The target was a methyltransferase from Eubacteriales, or possibly one domain of it: MKKILIEVVCAATAKSYEFLLPAQMSVGVARKKIIEQIIAYEENEDLFQGTETILFCDMEQKEILNEKFTLEESGIYGGNRLILI

The starting design was a 92-residue minibinder: MKKTYRLSAVVEGPNVDPDEVVRIKKSYPNNPAAALVEVSSEPGKFEGTLEMKMTEEEREKVLRGLKRHVEVVLNEEGVTDFTVTPSAEEVN

Folding the sequences together gives this model.
Amino acid sequence: MKKILIEVVCAATAKSYEFLLPAQMSVGVARKKIIEQIIAYEENEDLFQGTETILFCDMEQKEILNEKFTLEESGIYGGNRLILI
Amino acid sequence: MKKTYRLSAVVEGPNVDPDEVVRIKKSYPNNPAAALVEVSSEPGKFEGTLEMKMTEEEREKVLRGLKRHVEVVLNEEGVTDFTVTPSAEEVN
Repeated sequence: MKKILIEVVCAATAKSYEFLLPAQMSVGVARKKIIEQIIAYEENEDLFQGTETILFCDMEQKEILNEKFTLEESGIYGGNRLILI
Repeated sequence: MKKTYRLSAVVEGPNVDPDEVVRIKKSYPNNPAAALVEVSSEPGKFEGTLEMKMTEEEREKVLRGLKRHVEVVLNEEGVTDFTVTPSAEEVN
């Protein structure tokens, strides 16, 4: 299973987090997993208002990612900066 | 169907020093605020832009997110009494 290391920027905390995720994971699943993990790391259940409304942005491609595509299909290969917007 | 938008963020306030805004955004290289290219500045005002691809339906959420990302880094650095006004223009 190929895994990629991605950096995720979270506006709510002004912090960056690193995640090692399967390349074939869908963007939508990755977004939800990352949000849940950030909430747990920060010990703050109220950190996000409605996780369904948060978009995933790739700052290298300057593009909002399609949740139905895999990370790999979206051009995410490692070292990409992803933004929870 | 994605389109390219030029996003703008205008930061205004009595305590806004555009040189300090530039320093702050450089200190957060992974924040979308760091990708803003300065268009204009003067005491109390900074305007920067960036281009991003998205659907029309995503535009408003992205603008709210850009505003939030900028506000958070400015607040983290102790800037007060400012507003951030986001906007978008389709690029052909």

In the starting model, the binder's third strand ran alongside target K62 to I64, pairing backbone to backbone. Its second helix covered target L55, I64, A11 and A14, and the loop from P29 to P32 reached target V9, M59, R81 and I83. All structures and binding outcomes here were computed, with nothing measured at the bench. Residues belong to the binder unless marked as the target's.

Round 1 introduced E47M+V62I, and the modelled interaction got stronger. V62 had rested on target I64, whereas the larger I62 reached target L55 and I85, plausibly filling that hydrophobic patch better. Position 47 made no lasting contact in either form. Elsewhere, R68 and H69 gained hydrogen bonds to the target backbone, while K2 lost its contacts. Both substitutions were carried into the current lead.

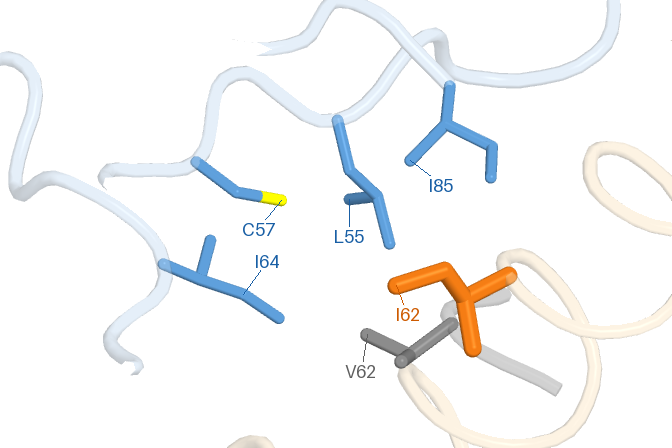
V62I is shown with the old side chain in gray, the new one in orange, and target L55, C57, I64 and I85 in blue. Dashes in these pictures mark polar contacts in a single prediction; the text goes by what most predictions agree on, which may be fewer bonds.

In round 2, M52V+V72T came out behind in the prediction and was dropped. Methionine had spanned target C57, K62 and E63, but the shorter valine reached only E63. T72 gained a hydrogen bond to the target A12 backbone while giving up packing on target A12 and A14. Either loss could have mattered.

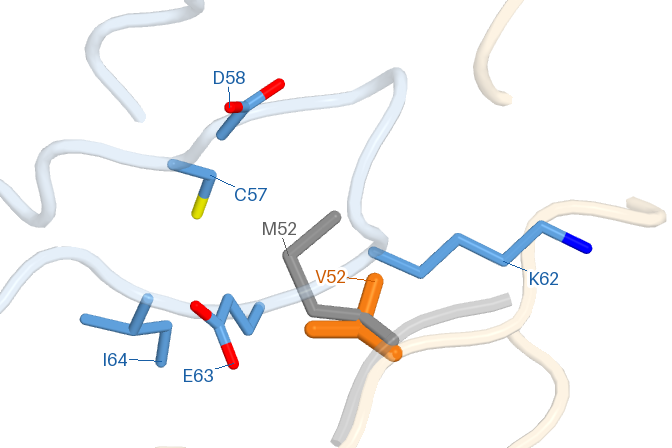
M52V is shown beside target C57, K62, E63 and I64.

Round 3's N31S+E58Q+N75K+E76D came out ahead in the prediction and became the current lead. Only position 58 touched the target steadily, with glutamine adding target L55 to the existing contact with target I64. A neutral amide may suit these greasy neighbors better than a charge does, though its contribution was not isolated. P32, A35 and L36 also gained packing.

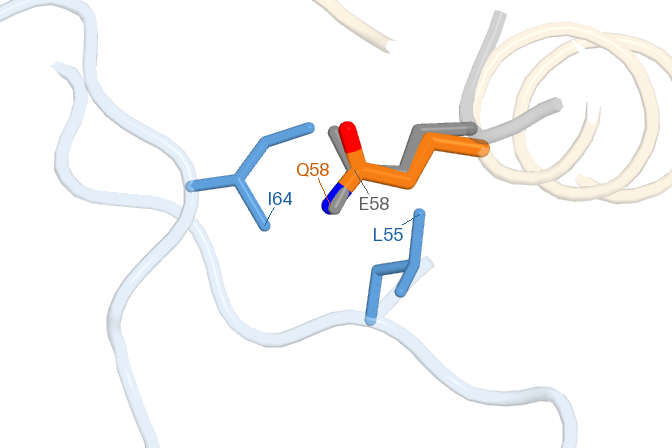
E58Q is shown with target L55 and I64.

K2S+V70I, in round 4, was expected to be a weaker binder and was set aside. Neither position held a stable contact before or after, and only A35's packing on target V9 disappeared, so the contacts offered little explanation.

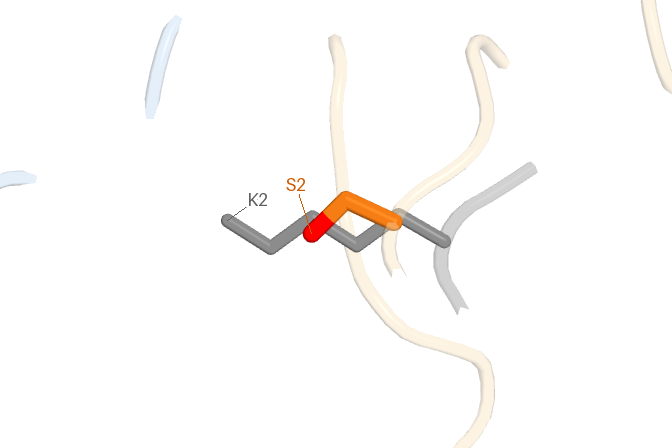
K2S is shown with no target residue near enough to draw.

Round 5 tried A35W+G65S+L66F+R68F, and the modelled interaction got much weaker. W35 lay on target M59 and I83 instead of V9, and S65 hydrogen-bonded to the target I85 backbone. F66 made no lasting contact, while F68 lost arginine's packing on target A12 and its bond to the target L47 backbone. The binder shifted position, perhaps to accommodate three new aromatic rings, and the lead was retained.

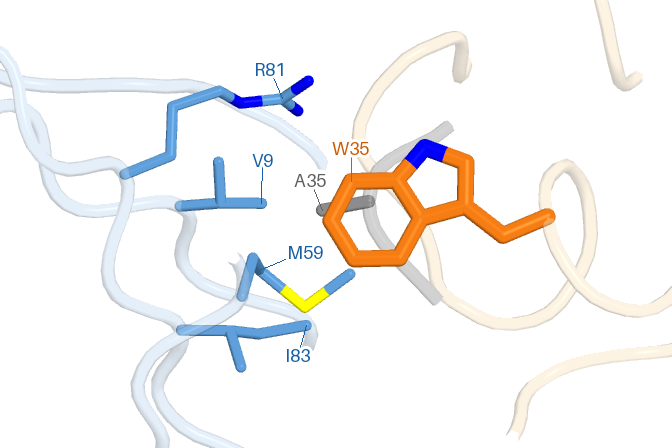
A35W is shown near target V9, M59, R81 and I83, with the old binder overlaid on the new pose.

With M52A+M54V+K61R+R68Q, round 6 fell far behind in the prediction and was discarded. R61 preserved lysine's packing on target T53 and L55, and position 54 still only grazed target I64. The likelier costs were A52, which gave up nearly all of methionine's packing, and Q68, which lacked the bond to target L47.

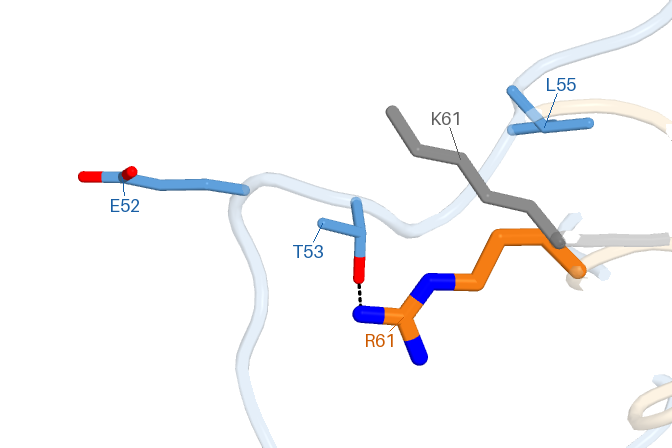
K61R is shown with target E52, T53 and L55.

Round 7's L36I+K53E+Q58N+V72M was predicted to be very harmful and was not kept. Leucine 36 had packed against target V9, A11 and I83, and isoleucine held none of them. E53 made a backbone hydrogen bond with target K62 but placed a negative charge near target E63, a probable repulsion. N58 kept glutamine's partners, M72 lost the packing on target T13, and the binder moved on the surface.

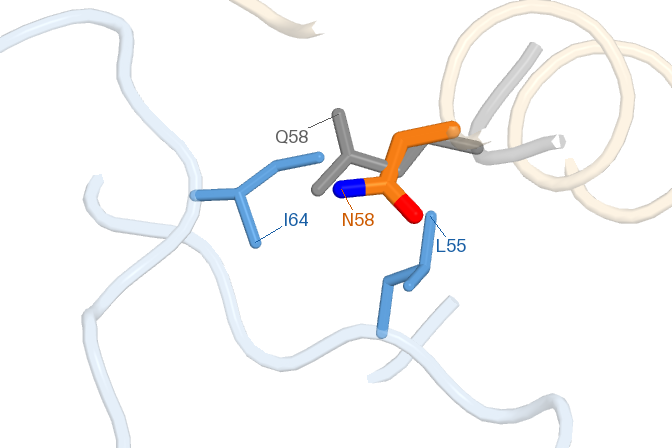
Q58N is shown with target L55 and I64.

In round 8, K25F+S40K was expected to be a stronger binder and took over as the current lead. Neither position contacted the target steadily, so any benefit was presumably indirect. K2 recovered its salt bridge with target E63 and its hydrogen bond to the target I64 backbone, and Y28 settled on target A14, although P32 and A35 shed some packing.

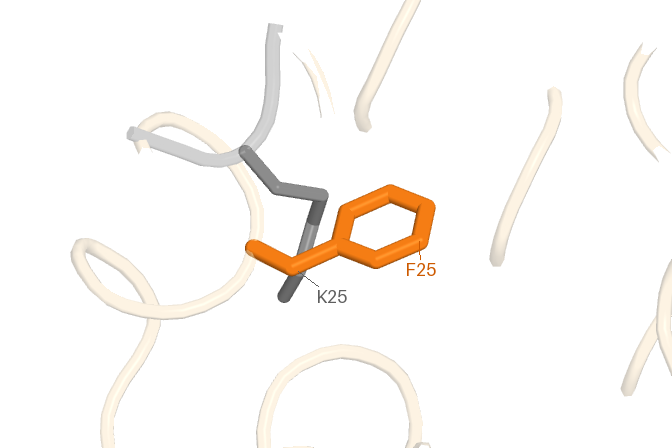
K25F is shown with no target residue within drawing range.

P29I+P32I made the modelled interaction far weaker in round 9 and was rejected. P32 had packed on target I83, whereas the two isoleucines merely brushed target R81 and V9. N30 lost its packing on target R81, and K2's polar contacts vanished. Proline restricts the backbone, so removing two may have loosened the loop.

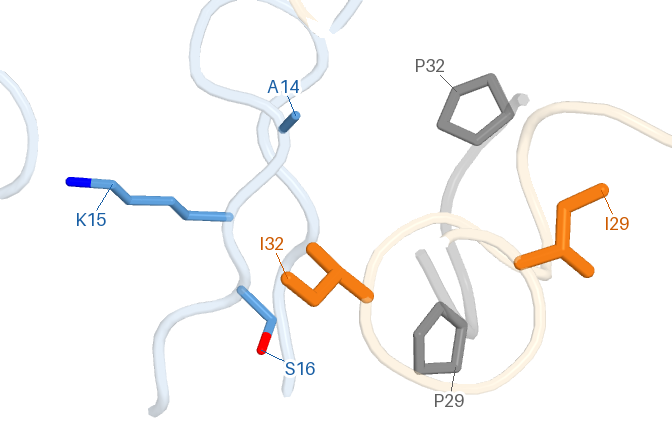
P32I and P29I are shown near target A14, K15 and S16, with the old binder overlaid on the new pose.

Round 10's R68M+D76N was predicted to be harmless but no improvement, so the lead stood. M68 gave up the bond to target L47 and packed on target A11 as well as A12, while N76 stayed at the fringe near target T13. That hydrogen bond thus seemed dispensable, at least when a flexible side chain supplied extra packing.

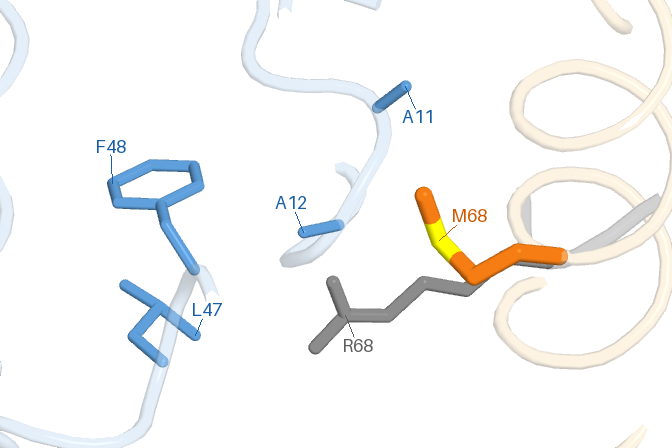
R68M is shown with target A11, A12, L47 and F48.

In round 11, K2L+R68W came out behind in the prediction and was left out. Leucine could make neither lysine's salt bridge with target E63 nor its hydrogen bond to target I64. W68 stayed on target A12 but lost the bond to target L47 without gaining methionine's extra contact. Both substitutions may have contributed.

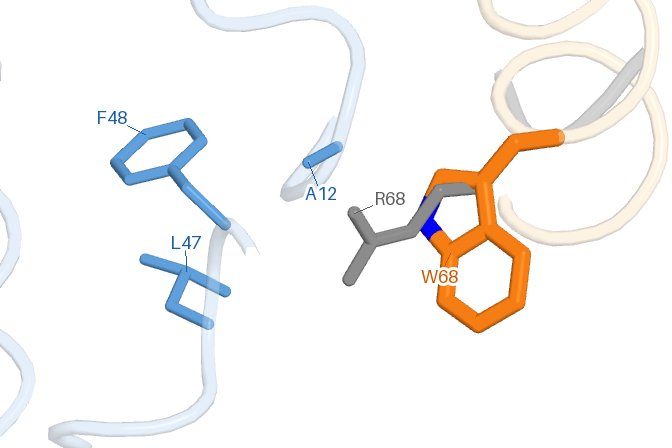
R68W is shown with target A12, L47 and F48.

P32D+Q58M, tested in round 12, was expected to be a much weaker binder and went no further. M58 kept the contacts with target L55 and I64, while D32 traded packing on target I83 for a salt bridge with target R81. An exposed ion pair may be poor compensation for proline's rigidity and nonpolar contact.

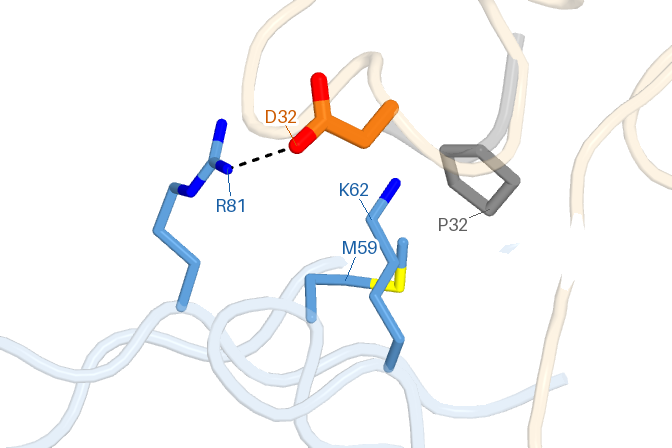
P32D is shown near target M59, K62 and R81, with the old binder overlaid on the new pose.

Round 13 made N30Y+M52I, which trailed the lead by a wide margin in the prediction. Y30 left target R81 and only skimmed target V9. I52 kept target C57 and K62 but missed E63, suggesting that hydrophobic character alone could not replace methionine's reach.

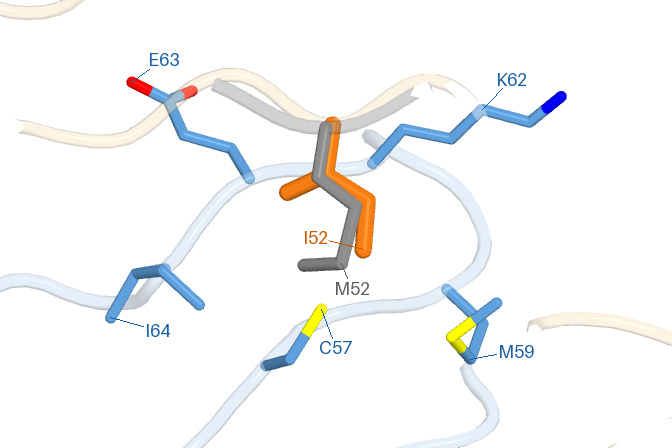
M52I is shown with target C57, M59, K62, E63 and I64.

For M52N+G65W in round 14, the predicted harm was severe, and the lead stayed. The binder could not be placed reliably, so its contacts were unknown. Asparagine shortened a packing side chain and made it polar, while tryptophan may have crowded the spot where glycine lay near target A11 and I85.

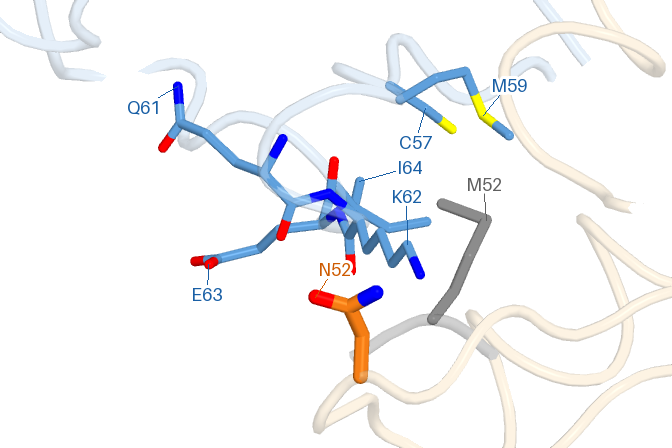
M52N is shown near target C57, K62, E63 and I64, with the variant overlaid on the lead's pose.

Round 15's L66W+V72W weakened the modelled interaction greatly and was not adopted. W66, like leucine, hardly reached target I85. W72 kept target T13 and added packing on target A14 and a hydrogen bond to the target A12 backbone. However, K61, R68 and H69 each lost a packing contact, as if the added bulk had disturbed how the helix sat.

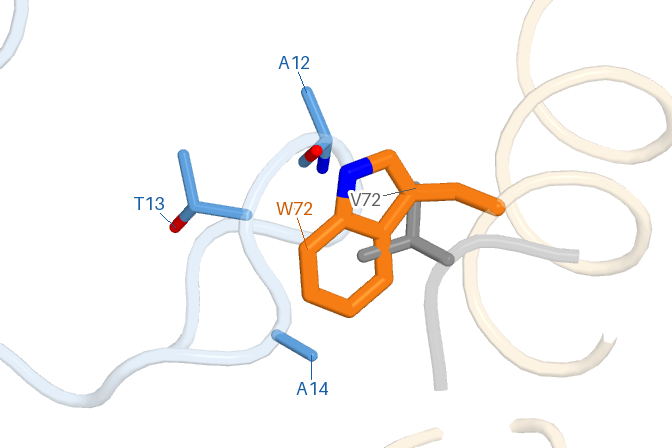
V72W is shown with target A12, T13 and A14.

In round 16, N30F+S31L+M54F+R64L came out far behind in the prediction and was dropped. F30 stayed on target R81, L31 gained target A14, F54 remained marginal beside target I64, and L64 lost a faint touch on target T53. Meanwhile Y28, M52 and I62 each lost a partner, and no single cause stood out.

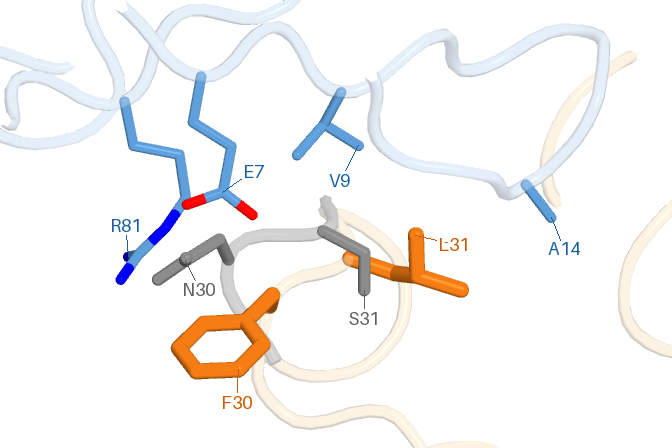
N30F and S31L are shown with target E7, V9, A14 and R81.

E51Y+M52A, in round 17, was expected to bind far more weakly and did not replace the lead. Position 51 only grazed target K62 in either form. Alanine again forfeited methionine's packing on target C57, K62 and E63, making it the likelier cause, and K61 slipped off target L55.

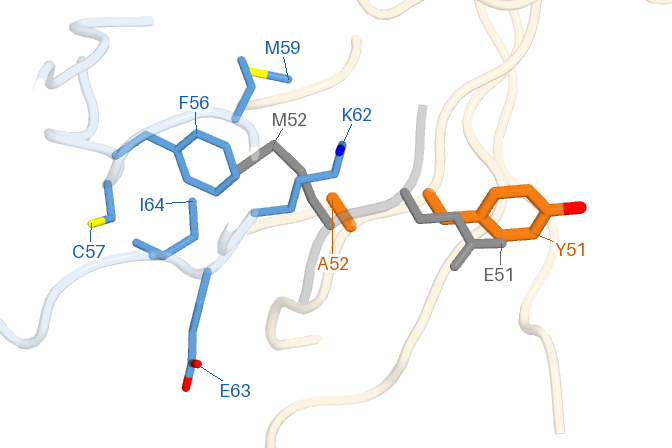
M52A and E51Y are shown with target F56, C57, K62, E63 and I64.

Round 18 combined K2S+S27Q+M52A+H69S, which was predicted to be highly harmful and was discarded. No trustworthy placement emerged. S27 had been away from the interface, but the other substitutions shortened three contacting side chains at once: K2 at target E63, M52 along the paired strand, and H69 at target A11 and A14.

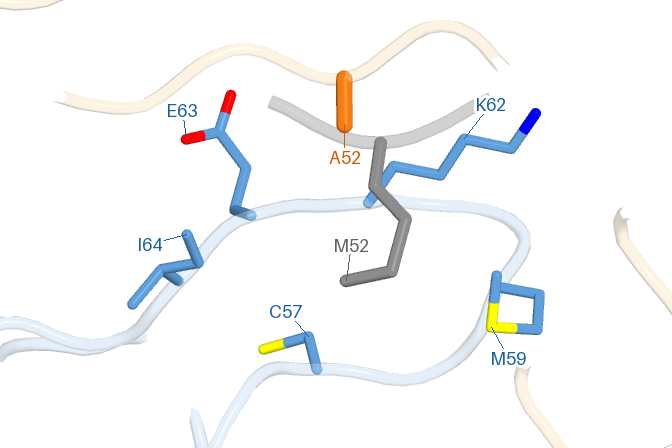
M52A is shown with target C57, M59, K62, E63 and I64.

The best design was the lead from round 8, carrying K25F+N31S+S40K+E47M+E58Q+V62I+N75K+E76D. It had a confidently modelled interface and was expected to be a much stronger binder than the starting design.

Its sequence was: MKKTYRLSAVVEGPNVDPDEVVRIFKSYPNSPAAALVEVKSEPGKFMGTLEMKMTEEQREKILRGLKRHVEVVLKDEGVTDFTVTPSAEEVN

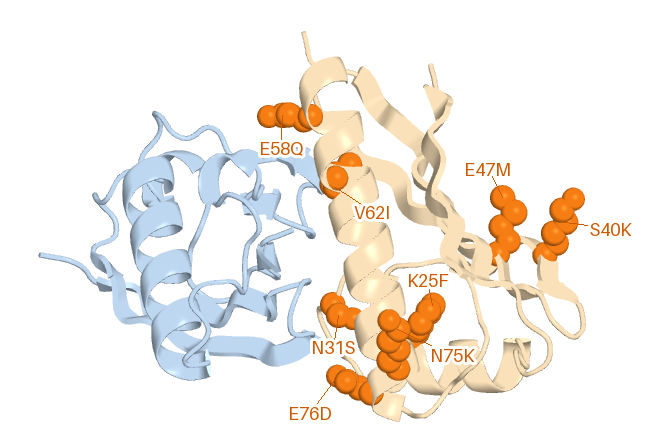
The final complex is shown with the target in pale blue, the binder in pale orange, and side chains that differ from the start as orange spheres.

Against this target, the predictions favored a long, flexible, nonpolar M52 across target C57, K62 and E63, beside the backbone pairing of K53 with target K62. They also favored a positive K2 near target E63 and a loop that kept its prolines, with N30 on target R81 and P32 on target I83. Along the helix, the preferred set was a neutral Q58 over target L55 and I64, K61 on target T53 and L55, and a hydrophobic I62 against target I85. Farther on, H69 and a compact V72 covered target A11 to A14, and position 68 accepted either arginine or methionine.

Because substitutions always came in groups, these preferences remain inferences. The predictions argued against shortening or branching residue 52, replacing P32, placing an acid next to target E63, and adding large aromatics at 65, 66, 68 or 72, even where a substitution brought a new contact.